The target is a toxin from Pseudomonadota, possibly a single domain of it: MTGERLCILRLTSQAEADLEEIWLYGESEWSAAQADRYVDGLMAVLNLLCDMPGIARERMEFRPLVRIHPSGSHLIIYRMEEGGNLDVLRILGGCQNWRRLLEVLE

The starting nanobody, numbered sequentially along its chain, is: QVQLQESGGGLVQAGGSLRLSCAASGSTSGIQFIGWYRQAPGKQRELVAVIYNGETHYADSVKGRFTISRDNAKNTVYLQMDSLRPEDTAVYYCNAYSTLDGGRTYWGQGTQVTVSS

The predicted pose of the binder on its target:
Amino acid sequence: MTGERLCILRLTSQAEADLEEIWLYGESEWSAAQADRYVDGLMAVLNLLCDMPGIARERMEFRPLVRIHPSGSHLIIYRMEEGGNLDVLRILGGCQNWRRLLEVLE
Amino acid sequence: QVQLQESGGGLVQAGGSLRLSCAASGSTSGIQFIGWYRQAPGKQRELVAVIYNGETHYADSVKGRFTISRDNAKNTVYLQMDSLRPEDTAVYYCNAYSTLDGGRTYWGQGTQVTVSS
């Protein structure tokens, strides 16, 4: 490993709760080991998005402006802050009515 | 386990071209994304190109000049670097994330690219 990351990844309290729910569901349905692997995969994708935010485009139809990226069975809802930090707003299941949930945020 | 070995670095004049190779060996079928970072002296490491979900993505600083590609038969990822500039001088690192065996990030040892004016 050489060098430090240019982007700092931050999760809101809601996104942290979303991850906890994802882990608990995975542990309940499969195992702690599988839940860990799934969450680690989400974190790897989050770090990739931090390093290259252009992978997902801004969705201009929402306020605040957000980017939405699918990973596994979930959608990662995030935005870029000034200074290049990535804020994760939510991590929602693909079957949830995520559009309605984002309209409440506006 | 995945091992990554870079090659193809060297000294080149501005405007020139180089092709970097990243040979991947081991359990490579689980690679979810693979790409190239670079780090210049005194600067932070930056991601310049990546293949993720079958799509290529580039940093703005290299779009139109660099092309990432993959040869599945050789388990090798290439970075074709054209129209090189002195500011492209850096150590270039291959990086991969694999979903096998609990998910792991792998790094190569790096290859030096030096672009003279």

All structures and mutational effects here come from computation, not from laboratory measurement.

## Round 1: F33L and H57R

Mutating the nanobody with F33L in CDR1 and H57R in CDR2 is strongly disfavored by the calculation. In the starting design, our parent sequence, F33 rests against target A44 and L48, and H57 against target I55. The mutant cannot be placed reliably. Losing an aromatic ring or bringing a long, charged side chain to this nonpolar surface could each be responsible.

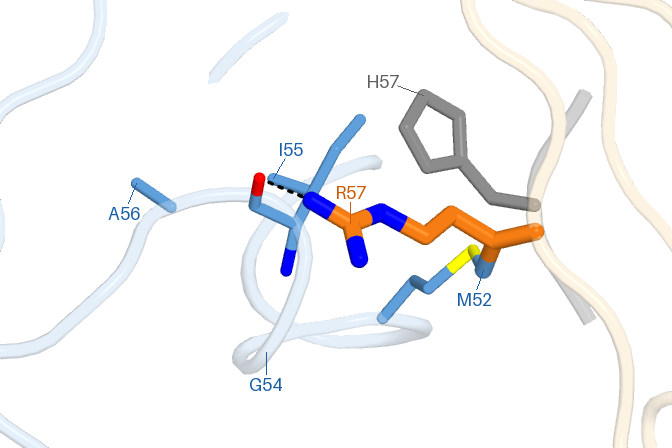
H57R near target M52, G54, I55 and A56, with the old side chain in gray, the new one in orange and target residues in blue. Throughout, dashed lines are the polar contacts of just the one model drawn; some don't hold up in repeat predictions, and the text doesn't count them.

## Round 2: F33I and H57V

At the same positions, F33I with H57V is predicted to destabilize the complex severely, again leaving no trustworthy structure. Both replacements are hydrophobic, so a greasy side chain is evidently not enough. These branched residues may lack the reach or flat shape of the rings they replace.

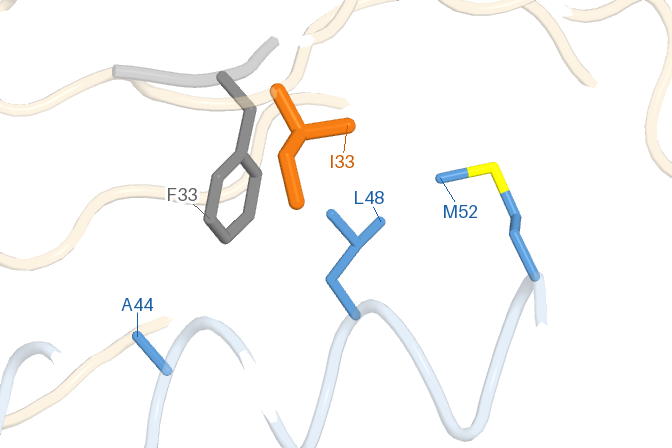
F33I beside target A44, L48 and M52.

## Round 3: Y52R

The calculation heavily disfavors Y52R, in CDR2. The parent's tyrosine lies against target L48, I55 and H69 and forms a hydrogen bond with that histidine. With arginine, the binding mode becomes uncertain, plausibly because a positive charge is costly to bury in this largely nonpolar patch.

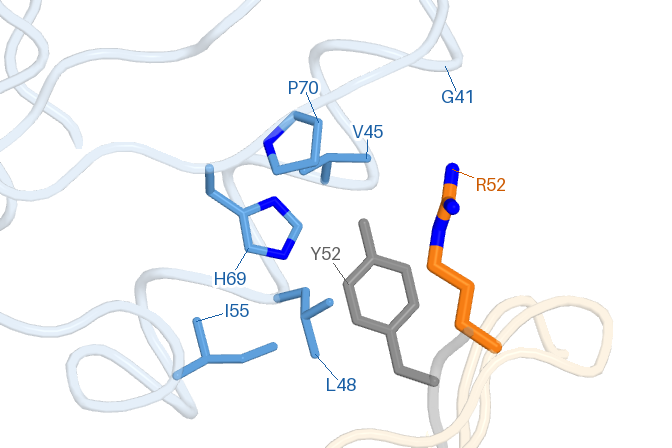
Y52R among target G41, V45, L48, I55, H69 and P70.

## Round 4: Y97I and T105F

In CDR3, Y97I together with T105F is predicted to be highly destabilizing. Y97 covers target A44, while T105 has no consistent partner. No dependable complex emerges. Removing the contacting ring is the more obvious suspect, but the added phenylalanine could also disturb the loop.

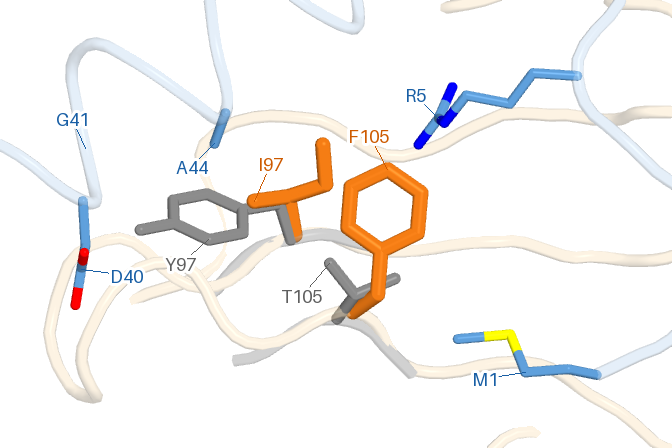
Y97I and T105F laid onto the parent's pose, with target M1, R5, D40, G41 and A44.

## Round 5: Y52F and G102E

Combining Y52F with the CDR3 mutation G102E leaves predicted stability essentially unchanged, so we keep the parent. F52 retains target L48 and H69 and picks up V45, but gives up I55 and the hydrogen bond. Nanobody V50 also loses target L48. G102 only grazes target R37 and D40, and the glutamate finds no lasting partner. The hydroxyl at 52 appears dispensable, although gains may be offsetting losses.

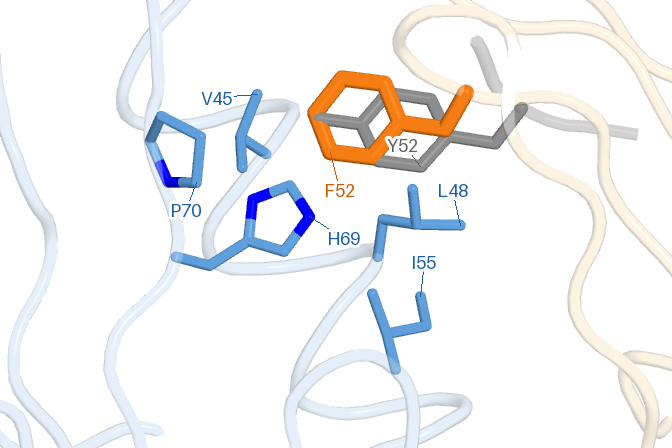
Y52F with target V45, L48, I55, H69 and P70.

## Round 6: Y52I and T56A

The CDR2 pair Y52I and T56A is favored by the calculation and becomes the parent sequence. I52 sits against target V45 and L48, giving up the tyrosine's contacts with I55 and H69, and nanobody F33 now reaches V45 too. Position 56 has no regular contact before or after. A compact side chain at 52 may let the nanobody settle more snugly on the target helix, though T56A could contribute indirectly.

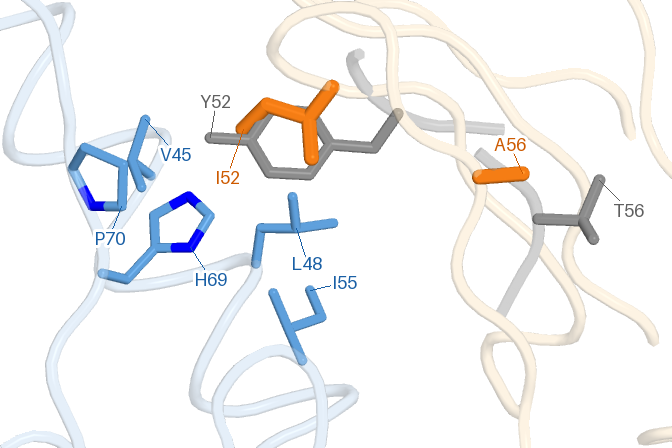
Y52I and T56A, with target V45, L48, I55, H69 and P70.

## Round 7: F33Y

F33Y is predicted to destabilize the complex greatly. The parent's phenylalanine spans target A44, V45 and L48, and adding just a hydroxyl leaves no convincing arrangement of the two proteins. Because this mutation comes alone, we can pin the effect on position 33. The site probably has no room, or no polar partner, for the extra oxygen.

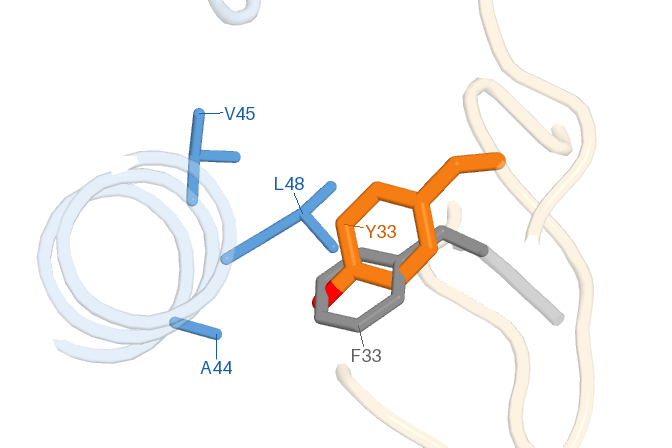
F33Y facing target A44, V45 and L48.

## Round 8: F33I and Y97W

Pairing F33I with Y97W is strongly disfavored by the calculation, and the mutant's placement is unresolved. In this parent, Y97 lies over target G41 and A44 and forms a hydrogen bond to the backbone of D40. Tryptophan is bulkier and places its donor differently, while isoleucine removes the ring over target A44, V45 and L48. Either could spoil the fit.

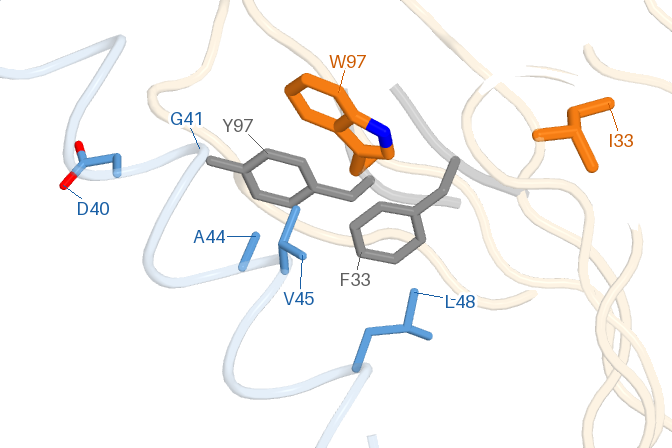
Y97W and F33I laid onto the parent's pose, with target D40, G41, A44, V45 and L48.

## Round 9: A59G and Y97F

A59G in CDR2 with Y97F is predicted to destabilize the complex, though less drastically. F97 still covers target G41 and A44, but the hydrogen bond to the D40 backbone disappears. Position 59 only brushes target M52 either way. The missing hydroxyl is the likelier cause, although glycine's flexibility may also cost something.

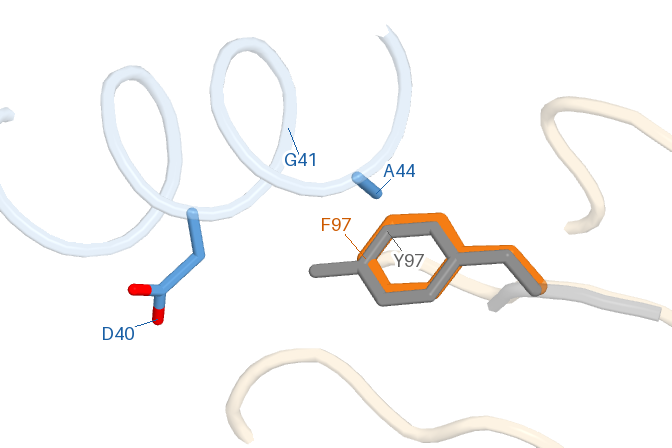
Y97F beside target D40, G41 and A44.

## Round 10: Q32K and F33Y

The calculation disfavors the CDR1 pair Q32K and F33Y by a wide margin and gives no credible complex. Q32 makes only glancing contact with target G41, V45 and S71. Since F33Y is already so damaging alone, we learn only that lysine at 32 does not rescue it.

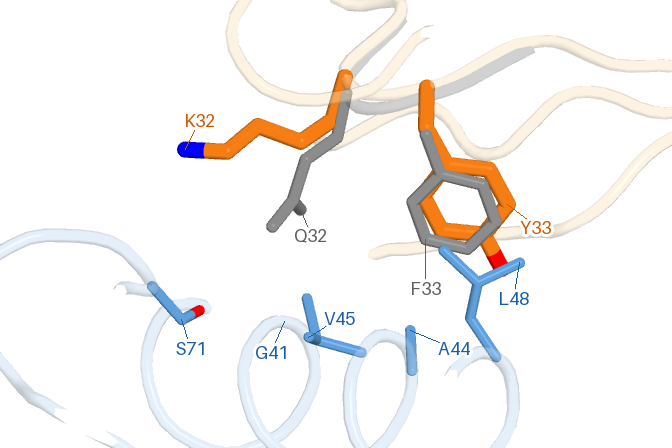
F33Y and Q32K laid onto the parent's pose, with target G41, A44, V45, L48 and S71.

## Round 11: I52L and G102I

With I52L and G102I, the complex is predicted to be much less stable. L52 keeps target L48 and reaches I55 and H69, but both it and nanobody F33 lose V45. Meanwhile I102 presses against target R37 and D40, where glycine only skimmed D40. New contacts need not help: leucine's different branching may loosen the fit around V45, and a hydrophobic residue may be a poor neighbor for charged side chains.

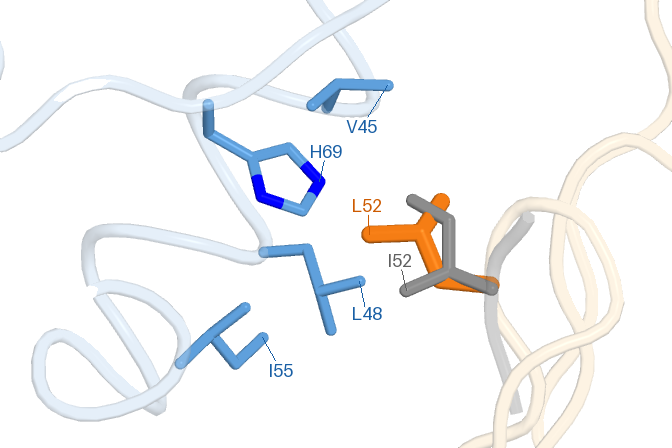
I52L with target V45, L48, I55 and H69.

## Round 12: F33V and T99I

F33V with the CDR3 mutation T99I is sharply disfavored by the calculation, with no reliable binding mode. Valine is probably too short to span target A44, V45 and L48. T99 lies at the fringe of target R37, and we cannot separate the effect of making it nonpolar.

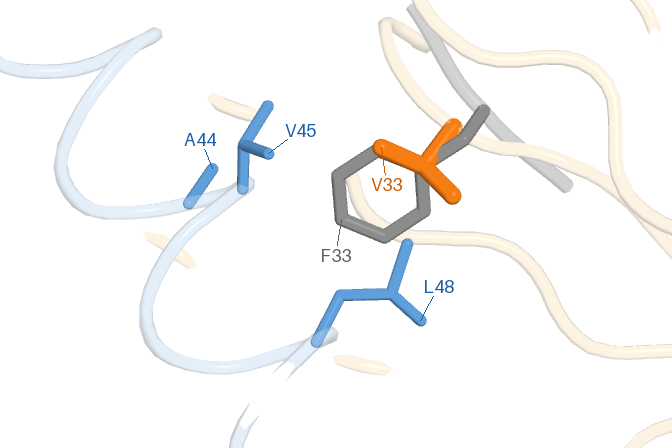
F33V facing target A44, V45 and L48.

## Round 13: Y58V

Y58V, in CDR2, is predicted to stabilize the complex, and we carry it forward. Tyrosine and valine alike make only marginal contact with target M52. The mutation stands alone, so it earns the credit, but the contacts do not explain the gain.

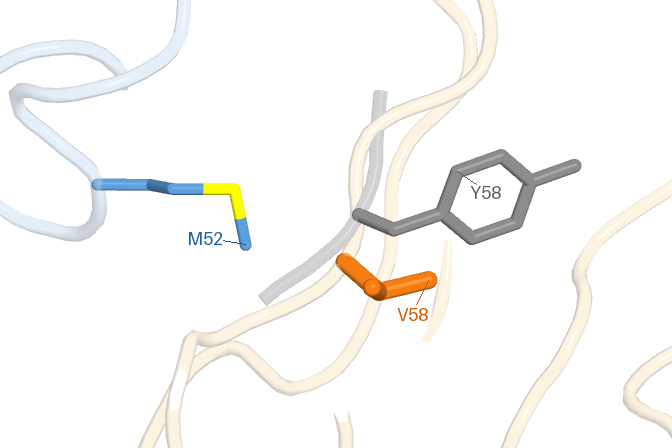
Y58V near target M52.

## Round 14: Q32L and G102E

Q32L with G102E is favored by the calculation and gives us a new parent sequence. Q32 has no persistent contact in the preceding design, whereas L32 nestles against target G41 and V45. E102 has no stable partner, replacing a glycine that grazed target R37, but nanobody T99 now leans on that arginine. Leucine plausibly extends the hydrophobic patch beside F33. The glutamate might help through long-range attraction to R37, and neither mutation is tested alone.

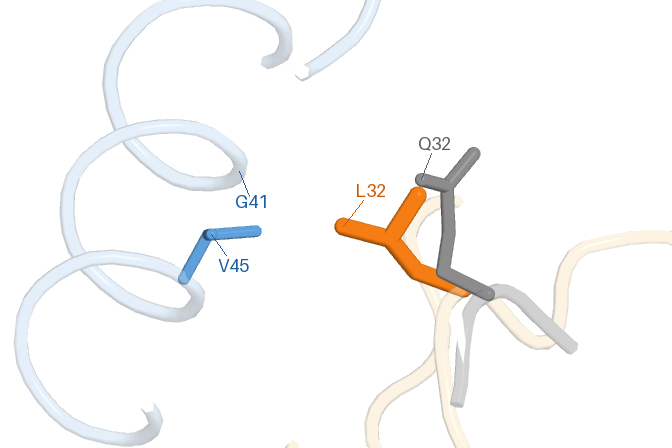
Q32L beside target G41 and V45.

## Round 15: F33R and Y97W

A large destabilization is predicted for F33R with Y97W, and the model cannot position the mutant with confidence. Arginine would bring a charge to target A44, V45 and L48, while tryptophan may crowd G41 and A44 and forfeit the hydrogen bond to the D40 backbone.

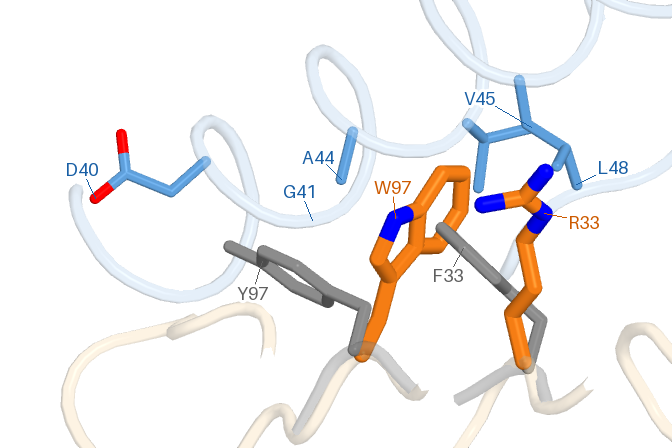
Y97W and F33R laid onto the parent's pose, with target D40, G41, A44, V45 and L48.

## Round 16: V50K and Y97R

V50K in CDR2 with Y97R is heavily disfavored by the calculation. The nanobody adopts a different pose. K50 leaves the valine's partner, target L48, to contact W23 and form a salt bridge with D36. R97 trades the tyrosine's contacts for target V39 and a salt bridge with D40. These ion pairs apparently do not make up for disrupting the original hydrophobic fit.

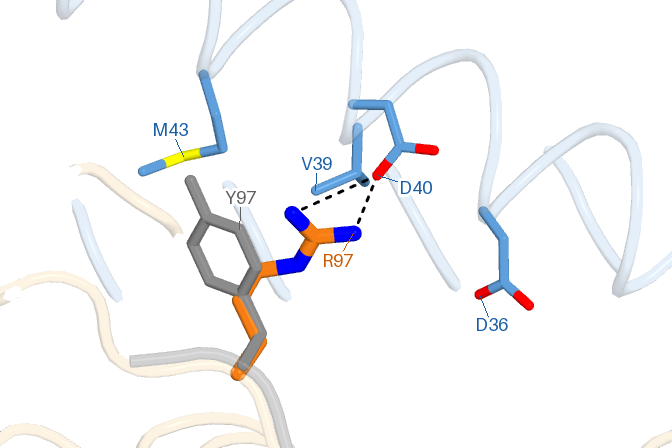
Y97R with target D36, V39, D40 and M43, the parent nanobody being laid onto the new pose.

## What this target wants

The best design overall comes from round 14 and carries Q32L, Y52I, T56A, Y58V and G102E. It is strongly favored over the start, with a confidently predicted interface: QVQLQESGGGLVQAGGSLRLSCAASGSTSGILFIGWYRQAPGKQRELVAVIINGEAHVADSVKGRFTISRDNAKNTVYLQMDSLRPEDTAVYYCNAYSTLDEGRTYWGQGTQVTVSS

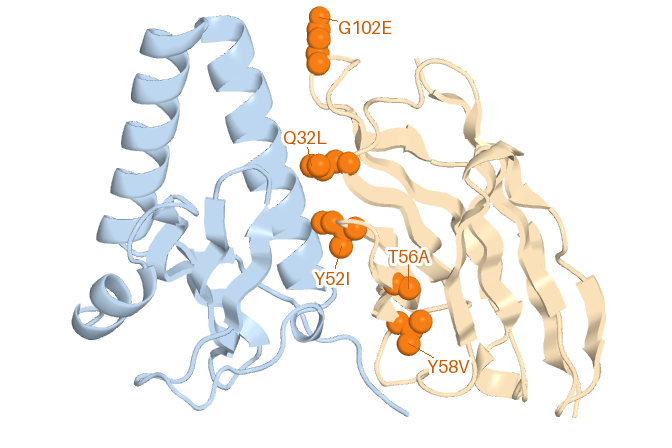
The final complex, with the target in pale blue, the nanobody in pale orange and the mutated side chains as orange spheres.

The predictions favor close, nonpolar coverage of the target helix bearing G41, A44, V45 and L48. Nanobody F33 is central, and every design that replaces it is strongly disfavored. Around it, the favored design has leucine at 32, valine at 50 and isoleucine at 52, which here also touches target H69. Position 97 appears to need tyrosine, with its ring over target G41 and A44 and its hydrogen bond to the D40 backbone. At 58, valine is preferred to tyrosine for reasons the contacts leave open.

Around this core, nanobody H57 meets target I55, and T99 meets R37. Framework L47 covers target L48, D51 and M52, while nanobody Y37 and N53 form hydrogen bonds to target D51 and the P70 backbone, respectively. L47, Y37 and N53 are never mutated, so their importance is inferred from the model alone.

The predictions argue against a hydroxyl at 33, against losing the tyrosine at 97, and against positive charges in the hydrophobic core. Leucine at 52 combined with isoleucine at 102 is also one to avoid. What they favor is a precise fit around target V45 and L48, with polar groups placed where they have a partner or can stay in water.